# A minibinder against the chemotaxis protein CheW

The target is the purine-binding chemotaxis protein CheW from Eubacteriales, or possibly one domain of it. CheW proteins couple bacterial chemoreceptors to the kinase CheA.

Target sequence: MLTPYQLSENSTSGQFLPFRLDNEIFAIESMYVTAISKMLMISPLPGTPEYCKGIAKVEGKLLPVIDMRLKLRKNCIPYNDETQIIMVNLEGAQSGLIVDTLAEVLTVSPGCQDGYEECLSKSNPYFKGIIKVSGSPAMVLDCKKILMEDGIFDLAQLVS

Starting binder, 63 residues: DLKGYTENELLAILYDIYSPEVDIELLIRLLEWYKKNEKYSKGLIRYVRKNYPELMKKVKEKQ

Structure prediction before any mutation:
Amino acid sequence: MLTPYQLSENSTSGQFLPFRLDNEIFAIESMYVTAISKMLMISPLPGTPEYCKGIAKVEGKLLPVIDMRLKLRKNCIPYNDETQIIMVNLEGAQSGLIVDTLAEVLTVSPGCQDGYEECLSKSNPYFKGIIKVSGSPAMVLDCKKILMEDGIFDLAQLVS
Amino acid sequence: DLKGYTENELLAILYDIYSPEVDIELLIRLLEWYKKNEKYSKGLIRYVRKNYPELMKKVKEKQ
């Protein structure tokens, strides 16, 4: 079941979609997000990197699906009823990102929120910044860089 | 050709694995994508040999 996603234009929390991998909160820019789904049936794509779980069919259209834990070299876990697929569109090609669950809306006071700060990490090449909040900060990942690797974007274009 | 298999042989194998989820036109493009990424094509052949040996046998016997 797809849940359409609409971009909120007027807040930092609306510019990013937060999600959880293990005990950490990550985010991607909402401008890429088109929908949210529970786990789907995924047809394996043999011979590809382990994080590439295969191809899913959504409303008659095909898209590659990748596991974000494996992409970031975290331990794999069994999928469950909290598991979400974040549907993203990059330059007209759709892909799915498997995450542990969506996180709560970033909890900053309206009008008093800590902003997004760009920064780089040597340990995580996809890291592009951080959203400073009073609780757990959200680590912003570069959706474009994630999808452009290992022929995944080319695959998304092929199957679209 | 990939590891002694013709493009048509591999296409027949992929069609049997993915039909009806992926139509034939997409399978042709998918195989081209595999050919462009040689390490993935090696993995595809290994996977098919391991998991679908009877299908490989049938495809070779037809030729």

The site on the target comprises a proline-rich loop from S43 to P49, strand residues I55, K57 and L62, a loop bearing D150 and G151, and a helical stretch including D154, L155, L158 and V159. The binder approaches it with three helices.

Nothing here is measured in a laboratory: structures and outcomes alike are computed. Each trial applies script-chosen substitutions to the parent sequence, the best design so far, and is compared with it.

## Trial 1: E to D at position 21, R to Y at 29, L to G at 30, Y to H at 34

The predicted binding call is a loss, and the variant has no reliable pose. In the parent, the binder's second helix places R29 against target L158, and L30 and Y34 against target L45. Glycine removes a side chain and tends to loosen helices, but no single substitution can be blamed.

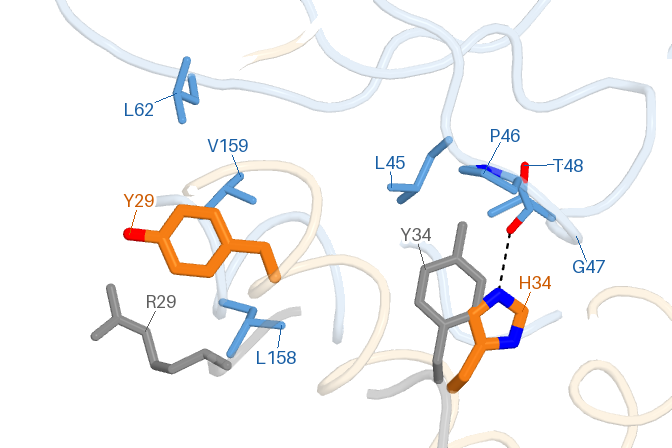
Y to H at position 34 and R to Y at 29 near target L45, P46 and L158, with old side chains gray, new ones orange and target residues blue. These views use one predicted model apiece and draw its polar contacts as dashes; the discussion ignores those that don't recur across predictions.

## Trial 2: E to D at position 21, Y to H at 34

This pair appears to compromise predicted binding, again leaving the pose uncertain. Binder E21, in a loop, only grazes the target, whereas Y34 lies against target L45 and P46 and hydrogen-bonds to the P46 backbone. The shorter histidine may be unable to do both, making it the likelier cause.

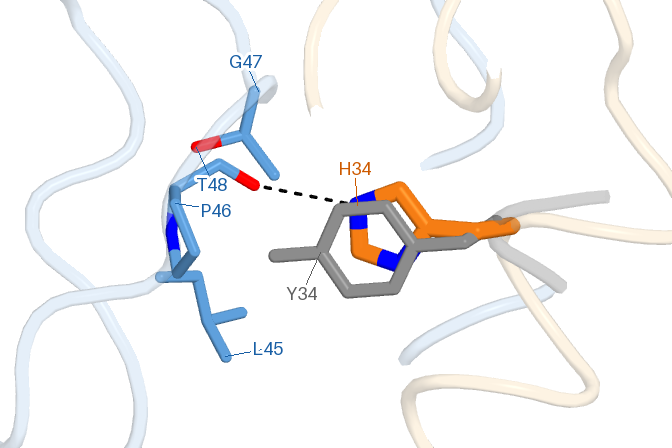
Y to H at position 34, with target L45 to T48.

## Trial 3: L to E at position 26, W to F at 33

With these substitutions in place, the binder is predicted to bind far better, and the variant becomes the parent sequence. In the second helix, L26 hardly reaches the target; E26 forms a salt bridge with target K57 and rests against L62. F33 gives up tryptophan's hydrogen bond to the target G151 backbone but stays against L45, T48 and L155. Binder L30 shifts from target L45 to I55 and L155, and binder E21 gains a backbone hydrogen bond to K57. The charge pairing is an attractive explanation, though it is not isolated.

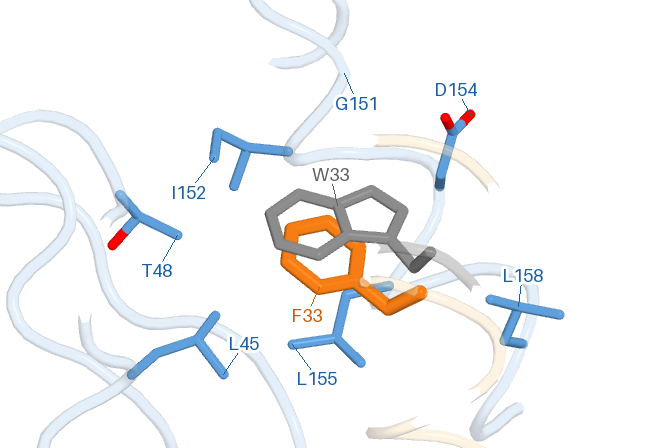
W to F at position 33, among target L45, T48, G151 and L155.

## Trial 4: D to K at position 16, R to K at 29, L to I at 30, R to D at 49

In this binder, the four substitutions boost predicted binding, and all are carried forward. Positions 16 and 49 make no lasting target contact. K29 lies against target L158 and V159 as arginine did, I30 touches the target more lightly than leucine, and binder K36 loses a salt bridge to target D154. Although binder Y47 newly meets target P44, the contacts do not clearly explain the gain.

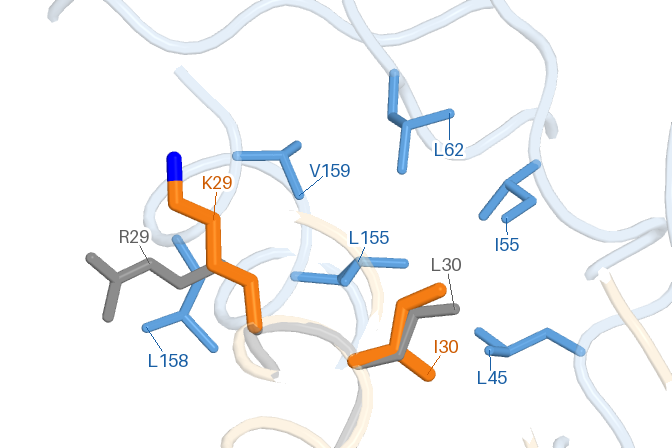
L to I at position 30 and R to K at 29, near target I55, L155, L158 and V159.

## Trial 5: Y to L at position 18, Y to M at 34

The expected effect is much weaker binding, so the parent stands. In the first helix, L18 keeps contact with target S43 but loses I55 and the hydrogen bond to the P44 backbone. Binder M34 still meets target L45 but cannot bond to the P46 backbone. Proline-rich loops offer exposed carbonyl oxygens, and tyrosine probably suits this one by combining a flat ring with a hydroxyl donor.

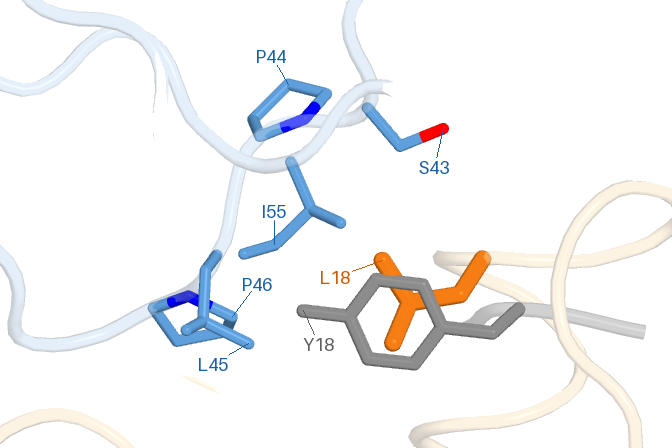
Y to L at position 18, beside target S43, P44 and I55.

## Trial 6: E to K at position 26, E to A at 32, Y to Q at 40, Y to H at 47

The computed call is a large loss, with no dependable pose. Lysine at 26 would face the like charge of target K57. The third helix also gives up Y40, which covers target G47 to P49, and Y47, which covers target P44 and P46. Any of these could contribute.

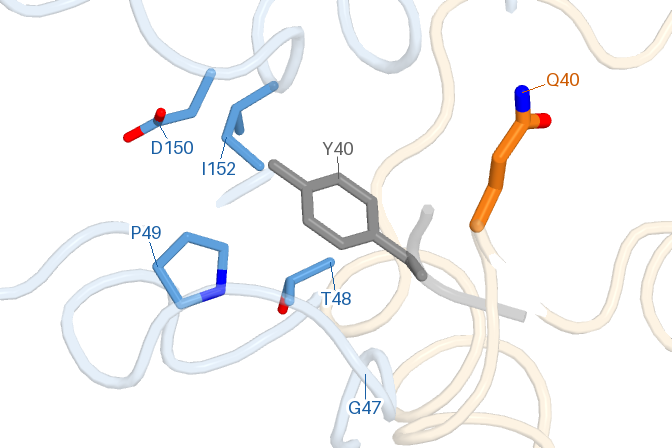
Y to Q at position 40, laid onto the parent's pose near target P49 and D150.

## Trial 7: E to Q at position 32, Y to F at 40

These substitutions appear to compromise predicted binding severely. Binder F40 still covers target G47 to P49 but, lacking a hydroxyl, loses the hydrogen bond to the D150 backbone. Binder Q32 draws back from target L158, and binder N37 loses its hydrogen bond to target D154. The ring alone may not be enough at position 40.

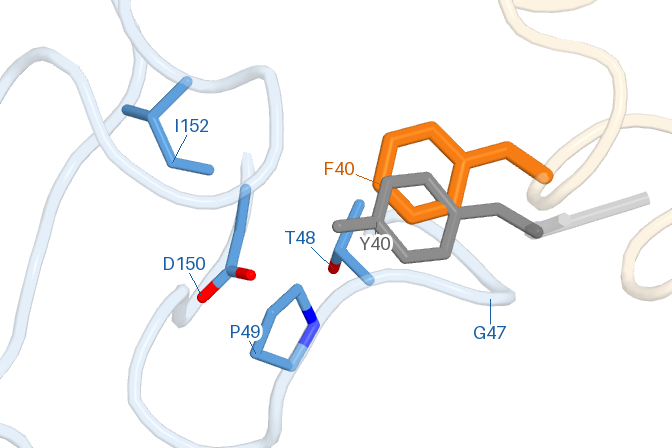
Y to F at position 40, with target G47 to P49 and D150.

## Trial 8: Y to W at position 18, L to Y at 44

With these larger rings, the modelled binding is far worse. Binder Y44 meets target P46 just as leucine did, but W18 holds no steady contact, forfeiting target S43, I55 and the P44 backbone. Position 18 seems to need tyrosine's particular shape as well as its aromatic character.

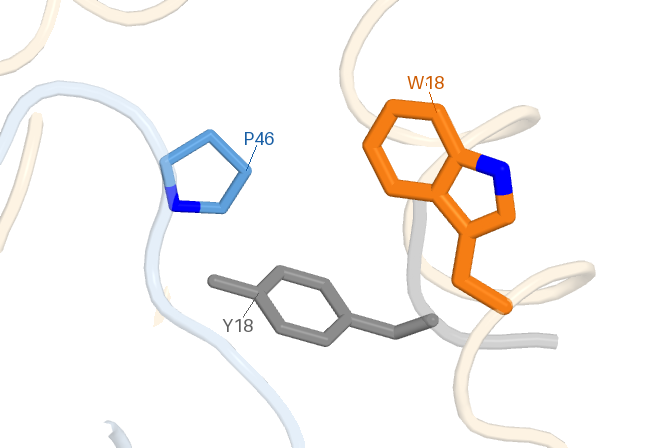
Y to W at position 18 near target P46, with the old binder laid onto the new pose.

## Trial 9: E to I at position 26, K to R at 29, F to G at 33, K to I at 36

This set sharply reduces predicted binding, and no pose is trustworthy. Isoleucine cannot pair with target K57, and glycine removes the ring lying among target L45, T48 and L155. Both probably matter more than the conservative exchange at binder position 29 or the loss of the peripheral K36.

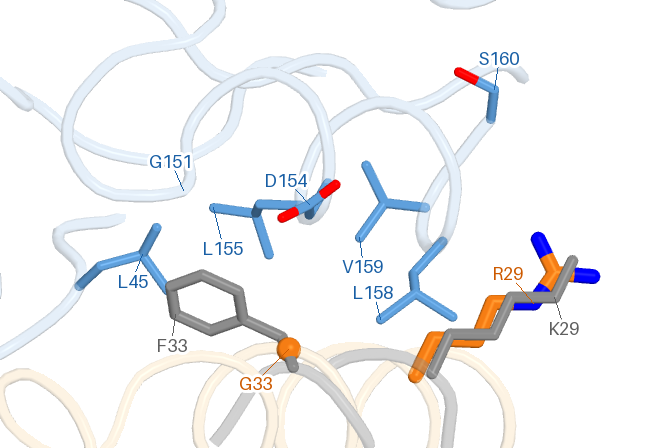
F to G at position 33 and K to R at 29, near target L45, L155 and L158.

## Trial 10: Y to E at position 18, E to S at 26, F to Y at 33, Y to R at 40

The expected effect is much weaker binding, without a settled pose. The binder loses two tyrosines that bond to the target backbone, along with the acid that pairs with target K57. With so much disturbed, little can be said about tyrosine at 33.

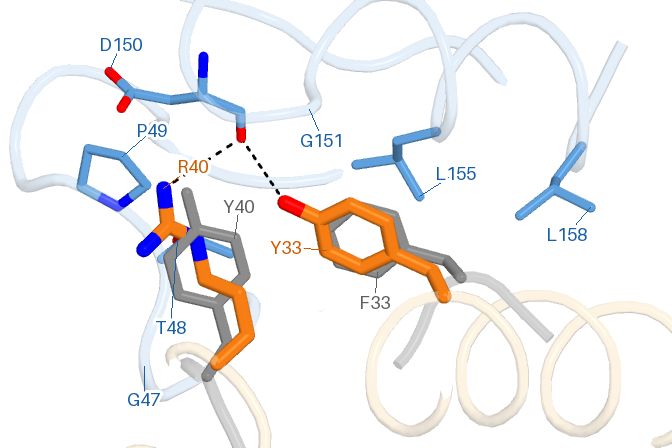
F to Y at position 33 and Y to R at 40, near target T48, P49, D150 and L155.

## Trial 11: E to Q at position 21, I to R at 30

The predicted call is a large loss, and the placement is unresolved. Binder E21 bonds to target K57 through backbone, an interaction glutamine could preserve. Binder I30 sits lightly among target L45, I55, L62 and L155, so a long, charged arginine in that hydrophobic space is the more plausible cause.

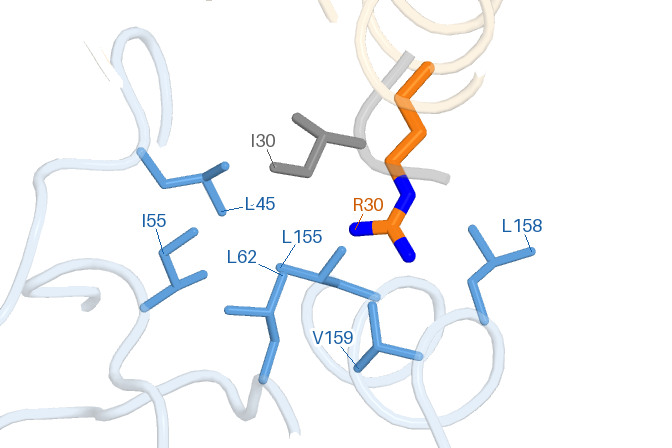
I to R at position 30, laid onto the parent's pose among target L45, I55, L62 and L155.

## Trial 12: S to L at position 41, V to A at 48

This pair appears to boost predicted binding and passes into the parent sequence. Neither third-helix position holds a target contact before or after, and binder F33 merely loses touch with target I152, so contacts do not explain the gain. Leucine and alanine favor helices more than serine and valine do, and may steady the segment carrying binder Y40 and Y47.

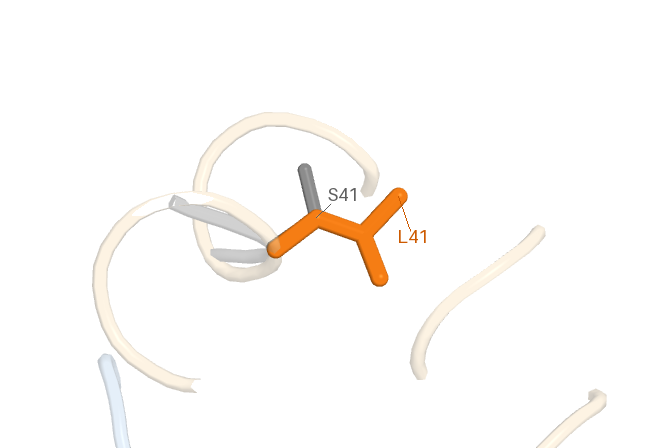
S to L at position 41, with no target residue close enough to draw.

## Trial 13: Y to E at position 18, E to H at 21, E to R at 26, L to R at 44

With these four in place, the binder is predicted to bind far worse and finds no reliable pose. Arginine at 26 would confront target K57 with another positive charge. Charges also replace binder Y18 and L44, which lie against the target's proline-rich loop, so the causes cannot be separated.

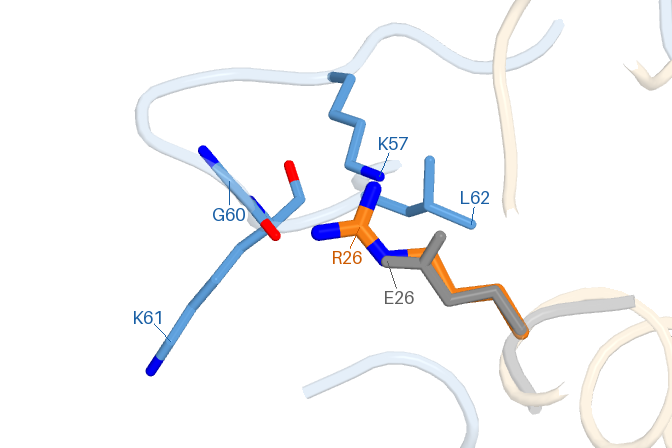
E to R at position 26, laid onto the parent's pose beside target K57 and L62.

## Trial 14: K to R at position 29, E to A at 32, Y to F at 40, G to R at 43

These substitutions reduce modelled binding, and the parent is kept. Binder R29 and R43 add hydrogen bonds to the backbone of target L158 and G47, respectively, and A32 still meets L158. However, binder F40 again loses the bond to target D150, and binder Y47 slips off target P44. The new bonds apparently do not compensate.

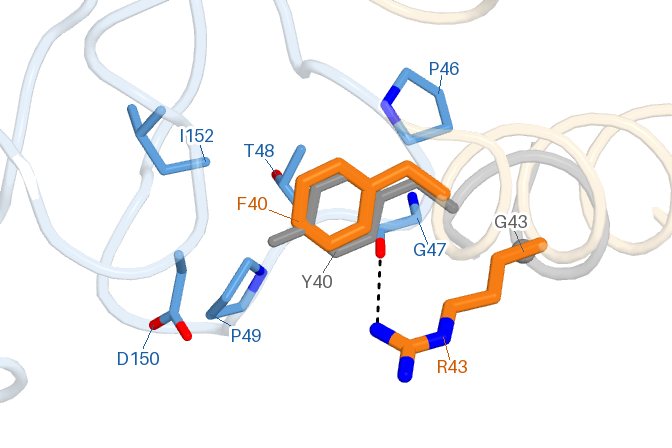
Y to F at position 40 and G to R at 43, near target G47, P49 and D150.

## Trial 15: E to P at position 26, F to M at 33

The expected effect is much weaker binding. Binder P26 still touches target L62 but loses the K57 salt bridge, and proline can distort a helix. Binder M33 keeps target T48 and L155 while losing L45 and G151, suggesting that a flexible chain fills this space less well than a ring.

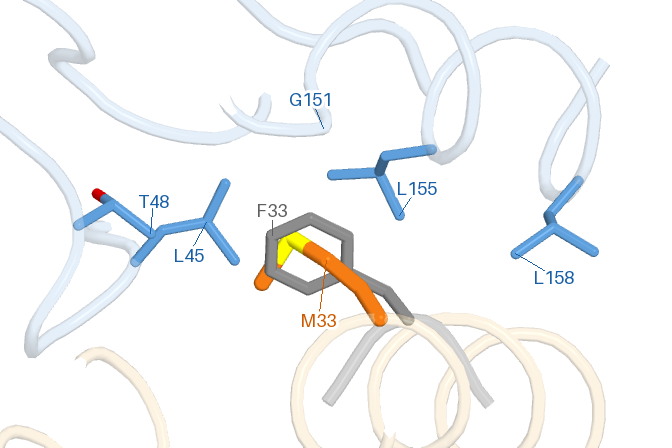
F to M at position 33, among target L45, T48, G151 and L155.

## Trial 16: K to R at position 29, F to W at 33

The computed call is essentially no change, and the parent stays. Binder W33 regains the hydrogen bond to the target G151 backbone and reaches D154 and L158, while R29 loses target V159. Either ring seems acceptable, which points to E26 as the likelier source of the gain in trial 3.

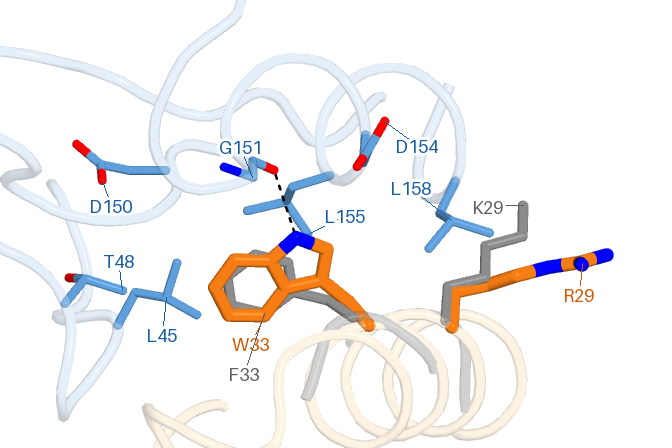
F to W at position 33 and K to R at 29, near target L45, G151, L155 and L158.

## Trial 17: N to V at position 37, Y to F at 40

This pair appears to compromise predicted binding. The binder's loop residue N37 brushes target D150, G151 and D154, whereas valine makes no stable contact. Binder F40 once more lacks the bond to the D150 backbone. Every variant carrying F40 falls behind its parent, implicating the hydroxyl, although the substitution never occurs alone.

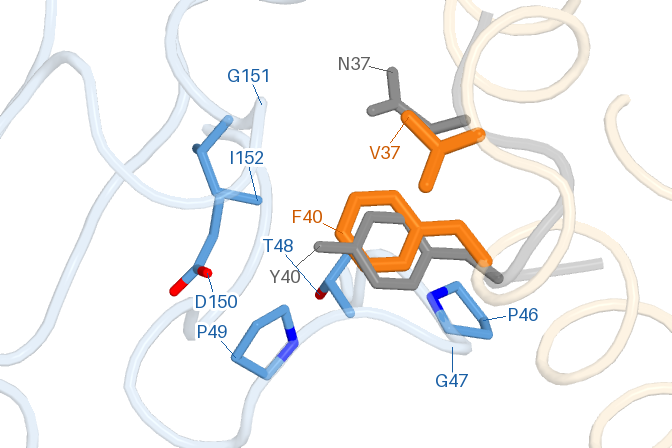
Y to F at position 40 and N to V at 37, near target P49, D150 and G151.

## Trial 18: E to S at position 32, Y to I at 34

With these substitutions, the binder is expected to bind far worse. Binder S32 retains contact with target L158, but I34 loses both target L45 and the hydrogen bond to the P46 backbone. As with histidine and methionine, the replacement probably lacks tyrosine's combination of reach and hydroxyl.

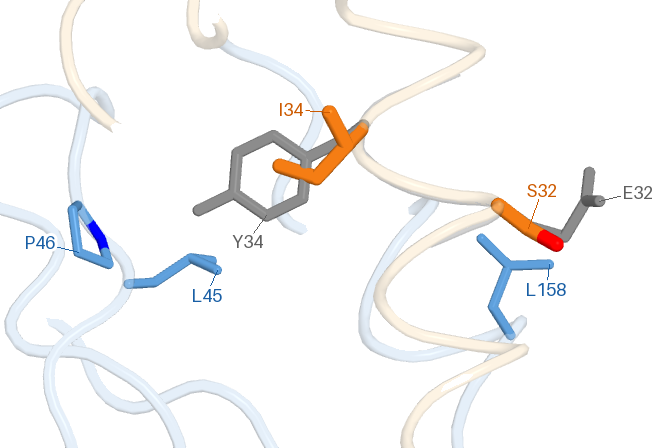
Y to I at position 34 and E to S at 32, with target L45, P46 and L158.

## Trial 19: P to G at position 20, E to I at 21

These loop substitutions leave predicted binding about the same and are not carried forward. Position 20 has no lasting target contact, and binder I21 keeps the backbone hydrogen bond to target K57. This tolerance supports the inference that the partner substitutions, at 34 and 30, drive the losses in trials 2 and 11.

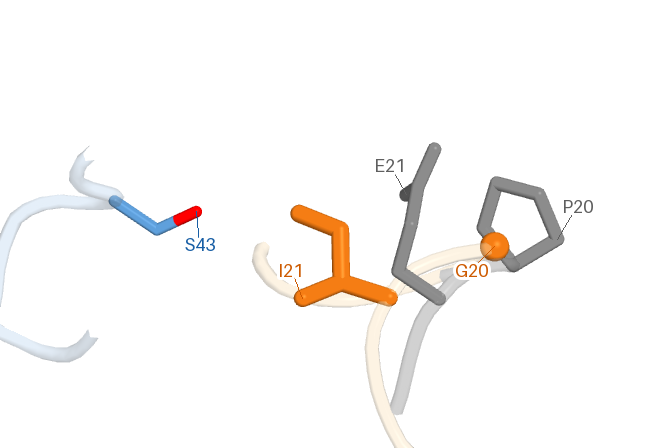
E to I at position 21 and P to G at 20, near target S43.

## The resulting design

The best design comes from trial 12 and includes the substitutions of trials 3 and 4. It is predicted to bind far better than the start, with a confidently modelled interface.

Final sequence: DLKGYTENELLAILYKIYSPEVDIEELIKILEFYKKNEKYLKGLIRYADKNYPELMKKVKEKQ

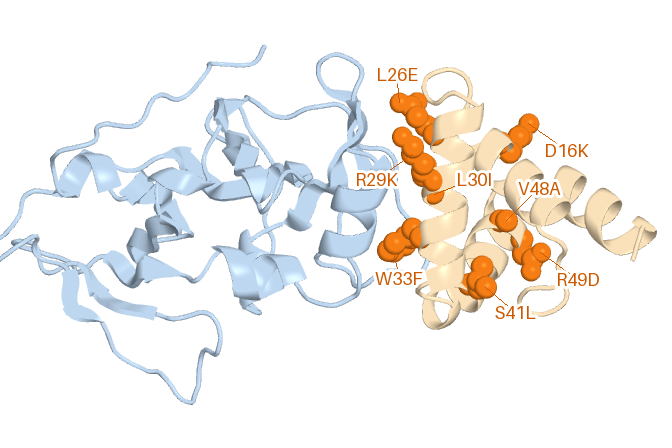
The whole final complex, with the target pale blue, the binder pale orange and side chains that differ from the start as orange spheres.

## What this target wants from a binder

The predictions favor tyrosines at binder positions 18, 34 and 40, each laying its ring against the target's proline-rich loop and hydrogen-bonding to the backbone, at target P44, P46 and D150 respectively. Binder L44 and Y47 extend the cover over target P46.

They also favor glutamate at binder position 26, opposite target K57; phenylalanine or tryptophan at 33, between target L45 and L155; and leucine or isoleucine at 30, near target I55. Lysine or arginine at 29 can lie along target L158. Binder positions 20 and 21 appear more permissive, and helix-forming residues away from the interface may help.

Since substitutions always come in groups, the individual lessons remain inferences. The predictions disfavor replacing the three hydrogen-bonding tyrosines, removing or reversing the charge at 26, putting glycine or arginine at 30, and giving up the aromatic ring at 33.